The binder covers a largely helical surface of a fungal acyl carrier protein, where a strip of hydrophobic side chains runs between acidic ones. Every structure and outcome here is computed rather than measured, so any effect on binding is a forecast that may be mistaken.

Target sequence: MLSRCASLFRGFRAAPAVRTSLRYYSVARPDAESRILKVVSSFDKVKNAGVQVTPNSTFSKDLGLDSLDSVEVVMAIEEEFSLQIPDNDADEIKSVSDAIKYISNAKDAK

Starting minibinder: SPYHYLAPGASDAEIDRAASRVARDLIEIYREHGSRRIVRRNLAEIAPYLSFQVRLRALRRFRAAV

Predicted complex (target, then binder):
Amino acid sequence: MLSRCASLFRGFRAAPAVRTSLRYYSVARPDAESRILKVVSSFDKVKNAGVQVTPNSTFSKDLGLDSLDSVEVVMAIEEEFSLQIPDNDADEIKSVSDAIKYISNAKDAK
Amino acid sequence: SPYHYLAPGASDAEIDRAASRVARDLIEIYREHGSRRIVRRNLAEIAPYLSFQVRLRALRRFRAAV
């Protein structure tokens, strides 16, 4: 039983079909959109302001998020999709649509 | 000040050093107060003087350490 459990953990690590599939298939755009909208809408500053989040919402102008909030949004997106966004790419994510485009094209997003 | 504004085009090493200093201060604040909210408030006061890369790497280091 313990050996079987250890094999399951090792098999999980060595489950090539999952990694191979994710490498060739990004997160579908509707799924990325709904998950990103949820992440951004969950921010206390957004909730407390009562601002509606749409795919076209810019973090600064439409949602009133400052430069630190933008970093926190990027980090929350990284956690949601289990990836690390390179600094230069992260700096270009200034709206919900920017995040959707990045995640939709990211082969390692989950 | 260890938080001096880094010019555009700062080297990766300069960004890492600045981020490490910021992260150490945030970790110390967290160890003293036990509150991510207090850490965020303290960071927000200096954030206008930090580049995006410094802020991102500092918060990543902070998250990994706590």

On the target, Leu68, Val71 and Met75 form the hydrophobic strip, bordered by Asp69, Glu72, Glu78, Glu79, Asp87 and Asp91. The binder meets this surface with its third helix, which carries Arg40 and Leu43, and its fourth, which includes positions 52 to 63. All substitutions are in the binder, and each mutant is made from and compared with the best design so far.

## Mutant 1

Q: What does L56Q/L59I do to the starting design?

A: It is expected to hurt binding badly. Leu56 and Leu59, on the fourth helix, both rest on the target's Val71 and Met75, and the mutant cannot be placed reliably. Glutamine puts a polar amide against hydrophobic surface, while isoleucine branches closer to the backbone than leucine. Either could spoil the fit, and both leucines stay.

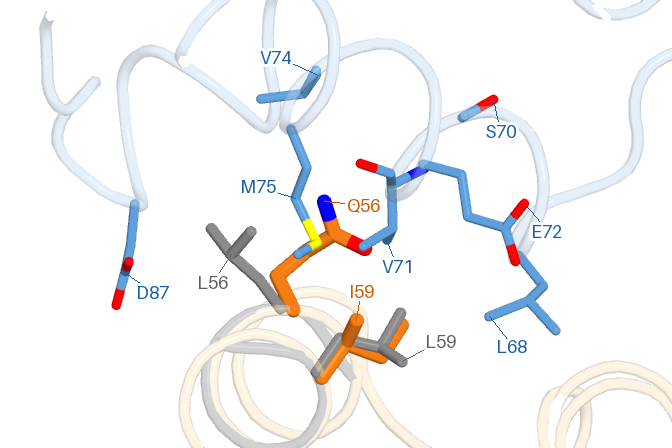
L56Q/L59I laid onto the earlier pose near target Val71 and Met75, with old side chains gray, new ones orange and target residues blue. In every panel, a dashed line is a polar contact in that particular model; some don't hold up in repeat predictions, and the text doesn't count them.

## Mutant 2

Q: How does Q53R, on the fourth helix, fare?

A: This substitution is expected to help greatly. Gln53 only leans on the target's Asp87, whereas arginine forms a salt bridge with it and also reaches Asn88 and Asp91. A long, positive side chain plausibly suits this acidic corner. Elsewhere, binder Arg55 gains a hydrogen bond to the backbone of target Ser67, and binder Arg60 gives up its own bridge to Asp87. Q53R is carried forward.

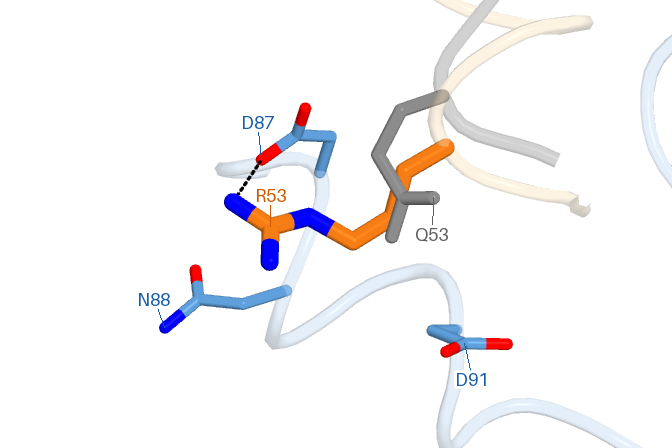
Q53R beside target Asp87, Asn88 and Asp91.

## Mutant 3

Q: What follows from F52A/R55L, near the start of the fourth helix?

A: The pair is expected to help. Phe52 lies across the target's Ser70, Val71, Val74, Ala90 and Asp91, while alanine merely grazes Val71 and Asp91. Leu55 lacks arginine's hydrogen bond but keeps contact with target Ser67 and Val71 and adds Leu68. Better hydrophobic packing there may outweigh the lost ring, though the two effects cannot be separated. Both substitutions are kept.

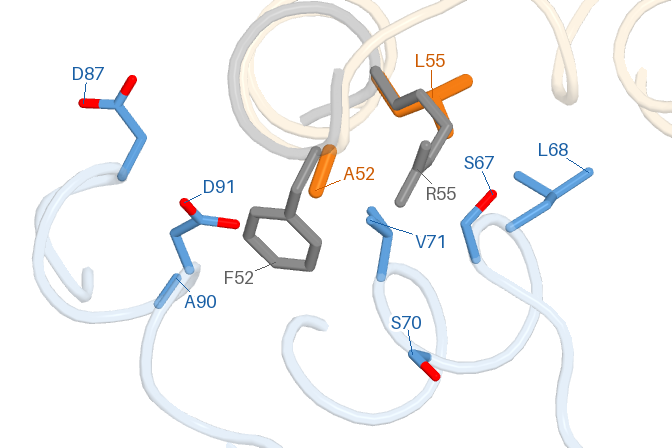
F52A/R55L with target Ser67, Leu68, Val71 and Asp91.

## Mutant 4

Q: What is the effect of A47V, on the third helix?

A: Valine here is expected to hurt considerably. Both side chains touch the target's Leu68, so the contacts do not explain the result. Valine may crowd a tight space, or suit the helix less well than alanine. Ala47 remains.

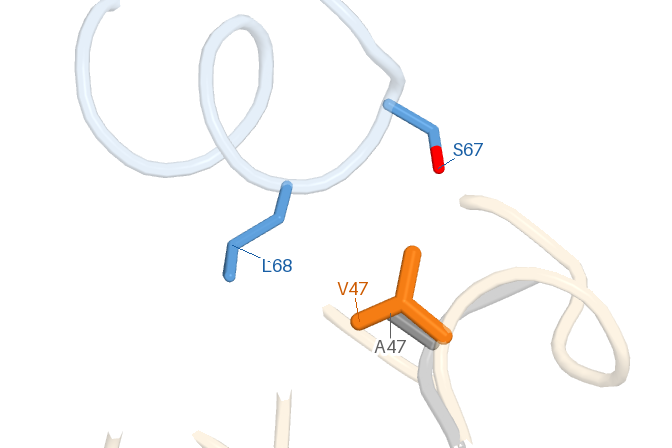
A47V next to target Ser67 and Leu68.

## Mutant 5

Q: How does the design respond to R60Q, on the fourth helix?

A: The change is expected to hurt severely. Arg60 pairs with the target's Glu78 and hydrogen-bonds to the backbone of Ile85, in a loop. With glutamine, the model finds no dependable binding position. Shorter and uncharged, glutamine probably cannot serve both partners, and because the substitution comes alone, it points directly to the value of Arg60, which is retained.

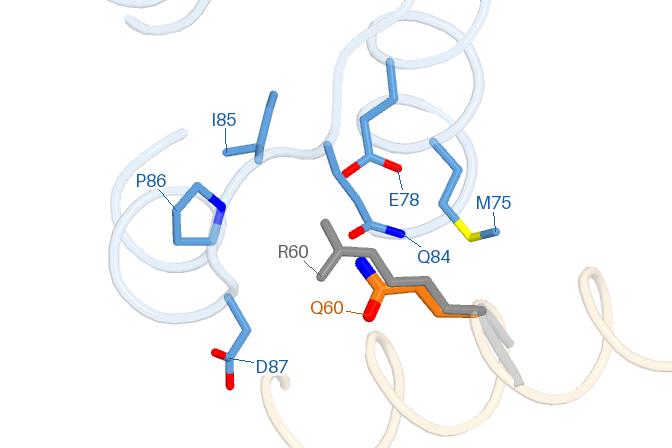
R60Q laid onto the earlier pose near target Glu78, Gln84 and Ile85.

## Mutant 6

Q: What happens with R53Q/L55I?

A: Together they are expected to hurt a great deal. Gln53 keeps a hydrogen bond to the target's Asn88 but loses contact with Asp87 and Asp91, and binder Arg60 takes up a bridge to Asp87. Ile55 still meets target Leu68 and Val71 but not Ser67. Given mutant 2, removing the charge at 53 is a likely cause, though isoleucine may contribute. Neither is adopted.

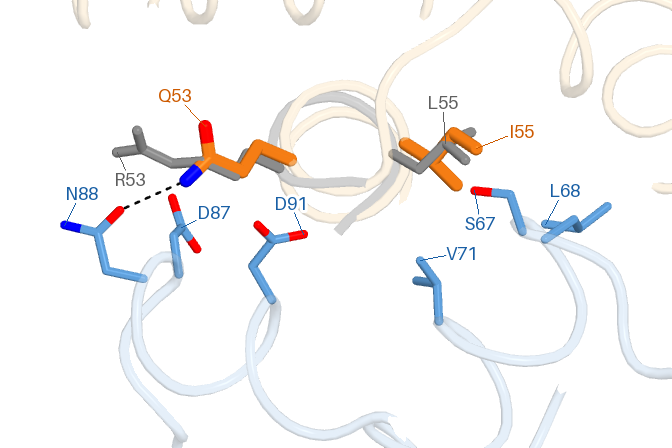
R53Q/L55I with target Ser67, Leu68, Val71, Asp87 and Asn88.

## Mutant 7

Q: Where does P8Y/L55R/L56Y lead?

A: This combination is expected to hurt heavily. Pro8 sits in a binder loop with no lasting target contact, while Leu55 and Leu56 both cover the target's Val71. The mutant's placement is uncertain. Arg55 is tolerated in earlier designs, which casts some suspicion on tyrosine's hydroxyl meeting hydrophobic surface at 56, but no substitution is isolated. All three are dropped.

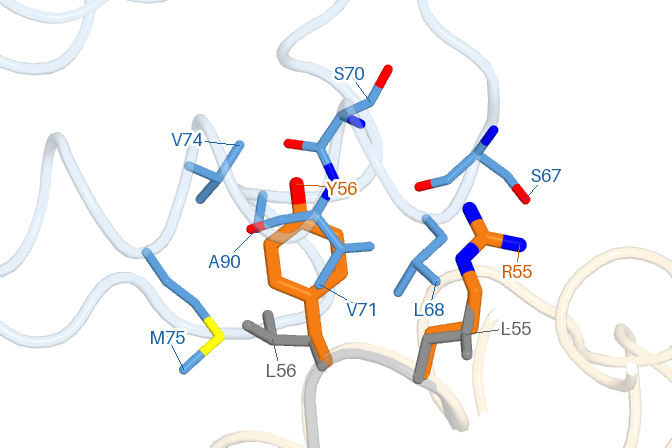
L55R and L56Y laid onto the earlier pose near target Leu68, Val71 and Met75.

## Mutant 8

Q: What comes of A44L/L56I/L59G?

A: The set is expected to hurt markedly. Ala44, on the third helix, just brushes the target's Leu68, and Leu56 and Leu59 share its Met75. No trustworthy arrangement emerges for the mutant. Glycine removes a packing side chain and tends to loosen helices, while the other two substitutions reshape the binding face. Any of them could be responsible, and none is kept.

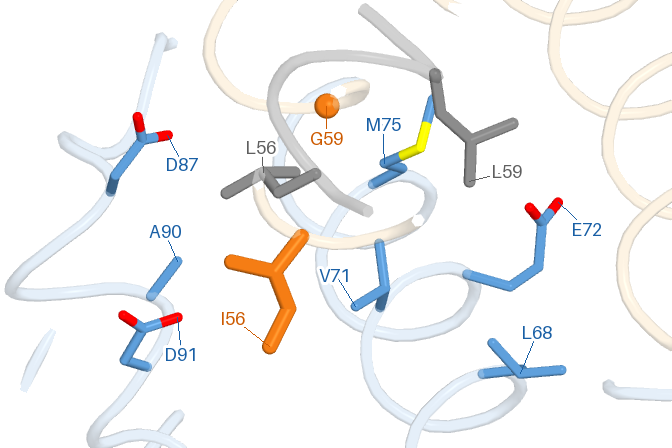
L56I and L59G with target Val71, Met75 and Asp87.

## Mutant 9

Q: How does L43V/L56Y/R60P compare?

A: It is expected to hurt substantially. The substitutions replace Leu43 against the target's Leu68, Leu56 against Val71 and Met75, and Arg60 against Glu78, and the model cannot settle on a complex. Losing Arg60 could be enough, judging by mutant 5, and proline also interrupts a helix's backbone hydrogen bonds. The best design so far stands.

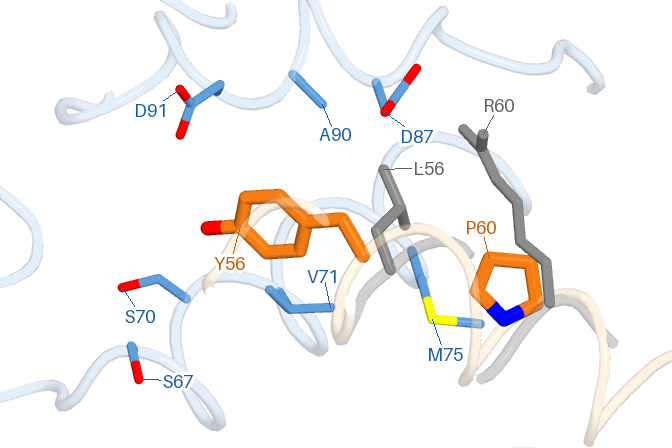
L56Y and R60P laid onto the earlier pose near target Val71, Met75 and Asp87.

## Mutant 10

Q: What about R40N/L56E/R60Y?

A: These substitutions are expected to hurt sharply. Arg40 bridges to the target's Asp69 and Glu72, and Arg60 to Glu78, but the mutant's contacts cannot be modelled with confidence. It removes both positive charges and puts a negative one at 56, near target Asp87. That probably mismatches the acidic surface, and the mutant is set aside.

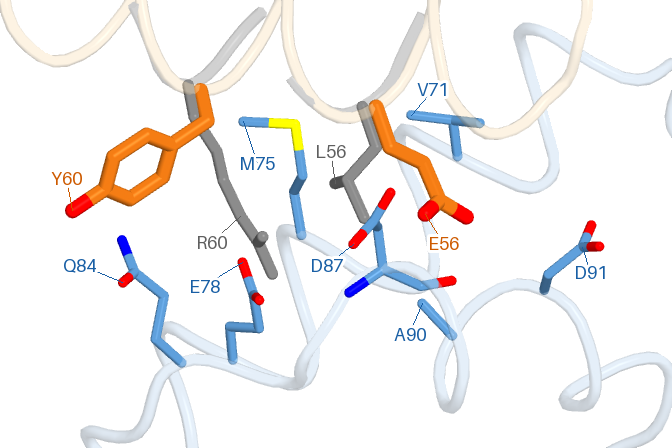
L56E and R60Y laid onto the earlier pose near target Met75, Glu78 and Asp87.

## Mutant 11

Q: What does R53K do?

A: It is expected to make little difference. Lysine keeps the hydrogen bond to the target's Asn88 and still lies against Asp87, but lacks arginine's salt bridge and its contact with Asp91. This suggests that a long, positive side chain near these acids matters more than one exact pairing. Arg53 stays in place.

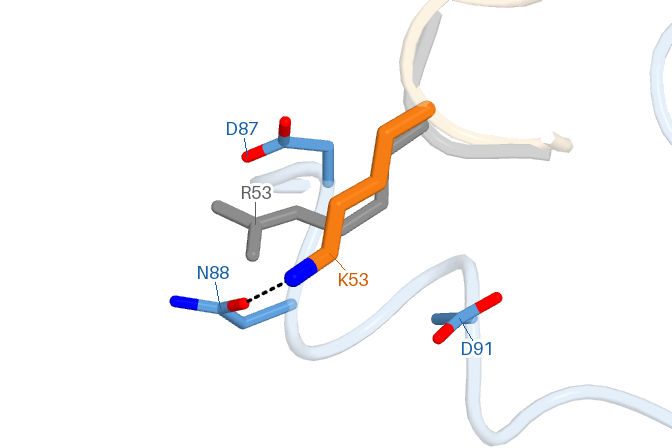
R53K beside target Asp87, Asn88 and Asp91.

## Mutant 12

Q: How does A52S/R53L/R60Q turn out?

A: The trio is expected to hurt greatly. Ala52 has only glancing contacts, but Arg53 and Arg60 pair with the target's Asp87 and Glu78, and the mutant has no convincing docked position. R60Q has a similar effect alone, so little can be inferred about serine at 52 or leucine at 53. Nothing is carried forward.

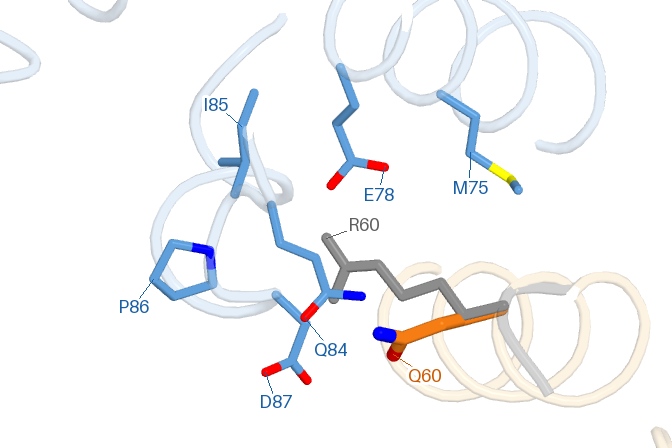
R60Q laid onto the earlier pose near target Glu78, Ile85 and Asp87.

## Mutant 13

Q: What is the result of L43K, on the third helix?

A: Lysine at this position is expected to hurt. It trades leucine's packing against the target's Leu68 for a salt bridge with Glu72. Neighbouring Arg40 in the binder loses its hold on Leu68 and Asp69, and salt bridges along the fourth helix rearrange. The new ion pair apparently does not repay these losses, so Leu43 is retained.

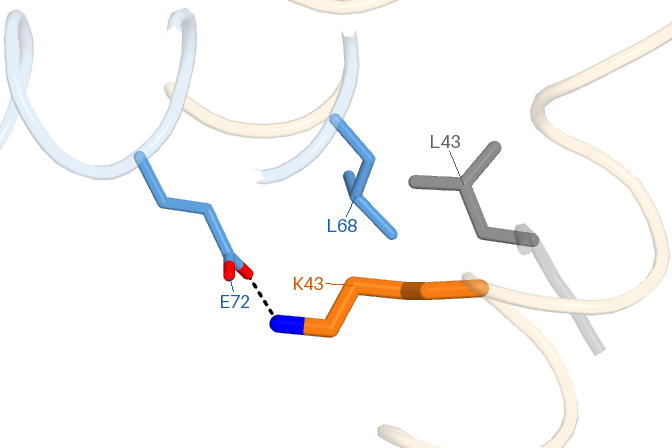
L43K with target Leu68 and Glu72.

## Mutant 14

Q: How does the neighbouring substitution A44R fare?

A: A44R is expected to hurt binding. Where alanine only skims the target's Leu68, arginine lies against it and bridges to Asp66 and Asp69. However, it also comes close to the target's positive Lys45, and binder Arg40 loses contact with Leu68. Repulsion and displacement may outweigh the added bridges. Position 44 remains alanine.

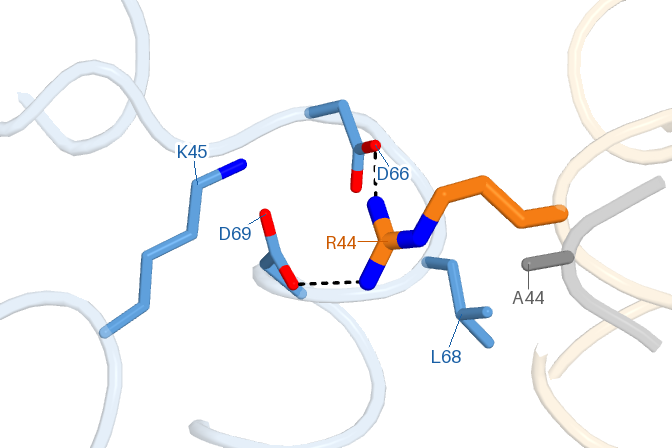
A44R among target Lys45, Asp66, Leu68 and Asp69.

## Mutant 15

Q: What happens with L55Y?

A: Tyrosine is expected to hurt badly here. Leu55 fits against the target's Ser67, Leu68 and Val71, and with tyrosine the binder's position becomes doubtful. Since both leucine and the long but flexible arginine can be accommodated, the broad, rigid ring may be the difficulty. Leu55 stays.

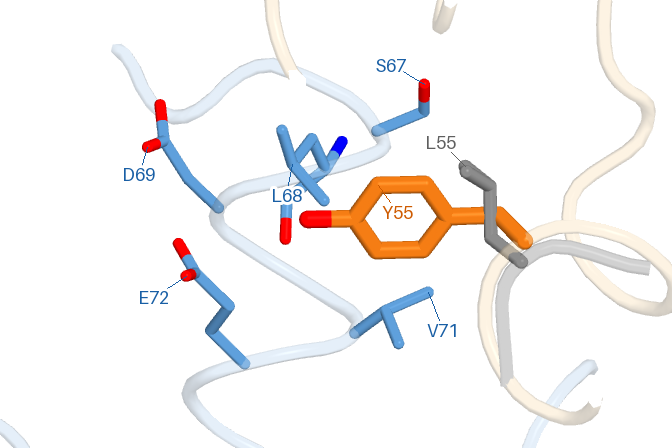
L55Y laid onto the earlier pose near target Ser67, Leu68 and Val71.

## Mutant 16

Q: What follows from A52F/L56F/R63K, all on the fourth helix?

A: The combination is expected to help. Restored Phe52 spreads over the target's Ser70, Val71, Ala90 and Asp91. Phe56 keeps leucine's contacts with Val71, Met75 and Asp87 and extends to Val74 and Ala90. Lys63 stays on Met75 and adds a salt bridge to Glu79. Fuller hydrophobic coverage and the ion pair are both plausible contributors, but none of the three can be credited alone. All enter the best design so far.

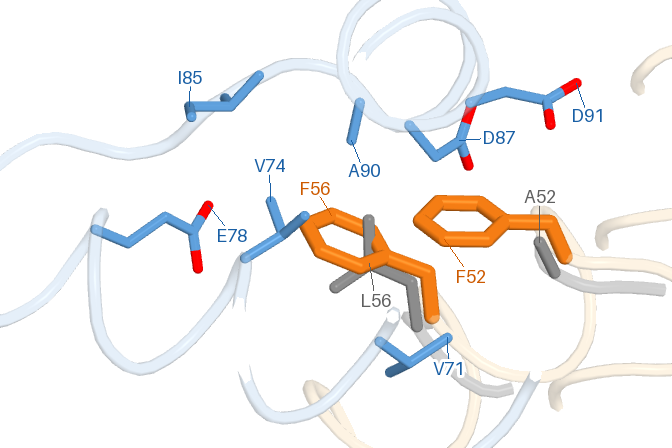
A52F and L56F with target Val71, Val74, Asp87, Ala90 and Asp91.

## Mutant 17

Q: How does R53P/L55F/F56W compare?

A: It is expected to hurt considerably. Phe55 adds contact with the target's Leu68, and Trp56 reaches Glu78 and hydrogen-bonds to the backbone of Ile85. Pro53, however, touches only Asp87 and makes no salt bridge. The lost charge, proline's effect on the helix or crowding by the larger rings could each outweigh the extra contacts. The mutant is not adopted.

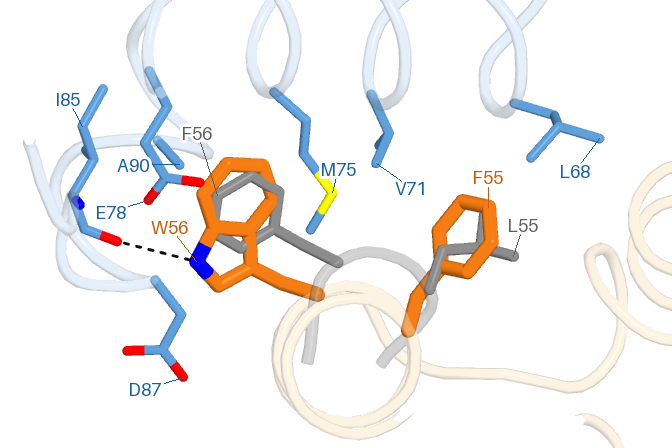
L55F and F56W with target Leu68, Val71, Met75, Glu78 and Ile85.

## Mutant 18

Q: What does L55R/R57Q do?

A: The pair is expected to hurt a great deal. Arg55 hydrogen-bonds to the backbone of the target's Ser67 but gives up leucine's packing on Val71. Gln57 replaces arginine's salt bridge to target Asp87 with a neutral hydrogen bond. Less hydrophobic cover and less charge attraction may both count, and neither substitution is kept.

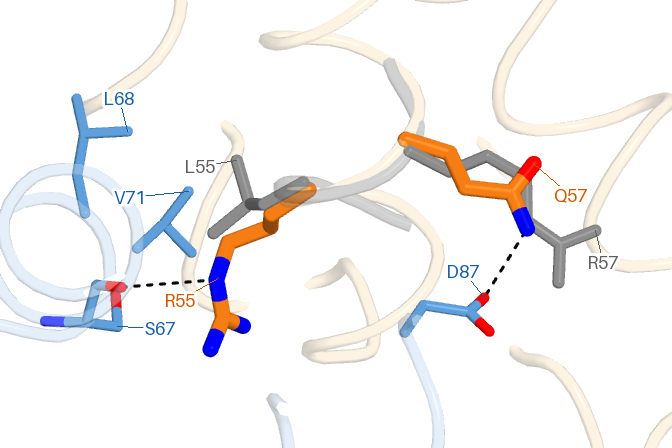
L55R/R57Q with target Ser67, Val71 and Asp87.

## What the target wants

The best design overall is mutant 16, which differs from the start by Q53R/R55L/L56F/R63K. It is expected to bind much better than the starting design, and its interface is modelled with confidence.

Final sequence: SPYHYLAPGASDAEIDRAASRVARDLIEIYREHGSRRIVRRNLAEIAPYLSFRVLFRALRRFKAAV

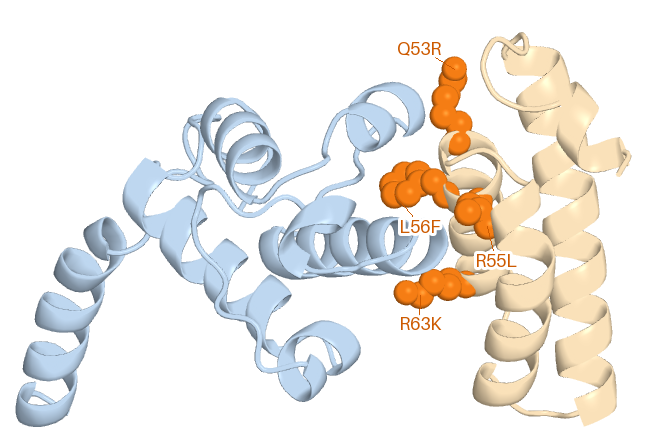
The whole final complex, with the target pale blue, the binder pale orange and side chains that differ from the start as orange spheres.

The predictions favor hydrophobic side chains along the target's central strip: binder Leu43 on Leu68, Leu55 on Val71, Leu59 on Met75, and phenylalanines at 52 and 56 spanning Val71 to Ala90. Position 52 has some latitude, since alanine also appears there in an improved design.

Around the strip they favor long, positive side chains. The clearest cases are binder Arg60, facing target Glu78 and the Ile85 backbone, and arginine or lysine at 53, facing Asp87. Binder Arg40, Arg57 and Lys63 complete the border against Asp69 and Glu72, Asp87, and Glu79 respectively, though none is varied alone.

They disfavor lysine at 43, arginine at 44, valine at 47, tyrosine at 55 and glutamine at 60. Polar residues or tryptophan at 56, and proline or glycine in the fourth helix, also look unpromising, but are seen only alongside other substitutions. Even on this acidic target, added positive charge is favored only where it leaves the hydrophobic packing largely intact.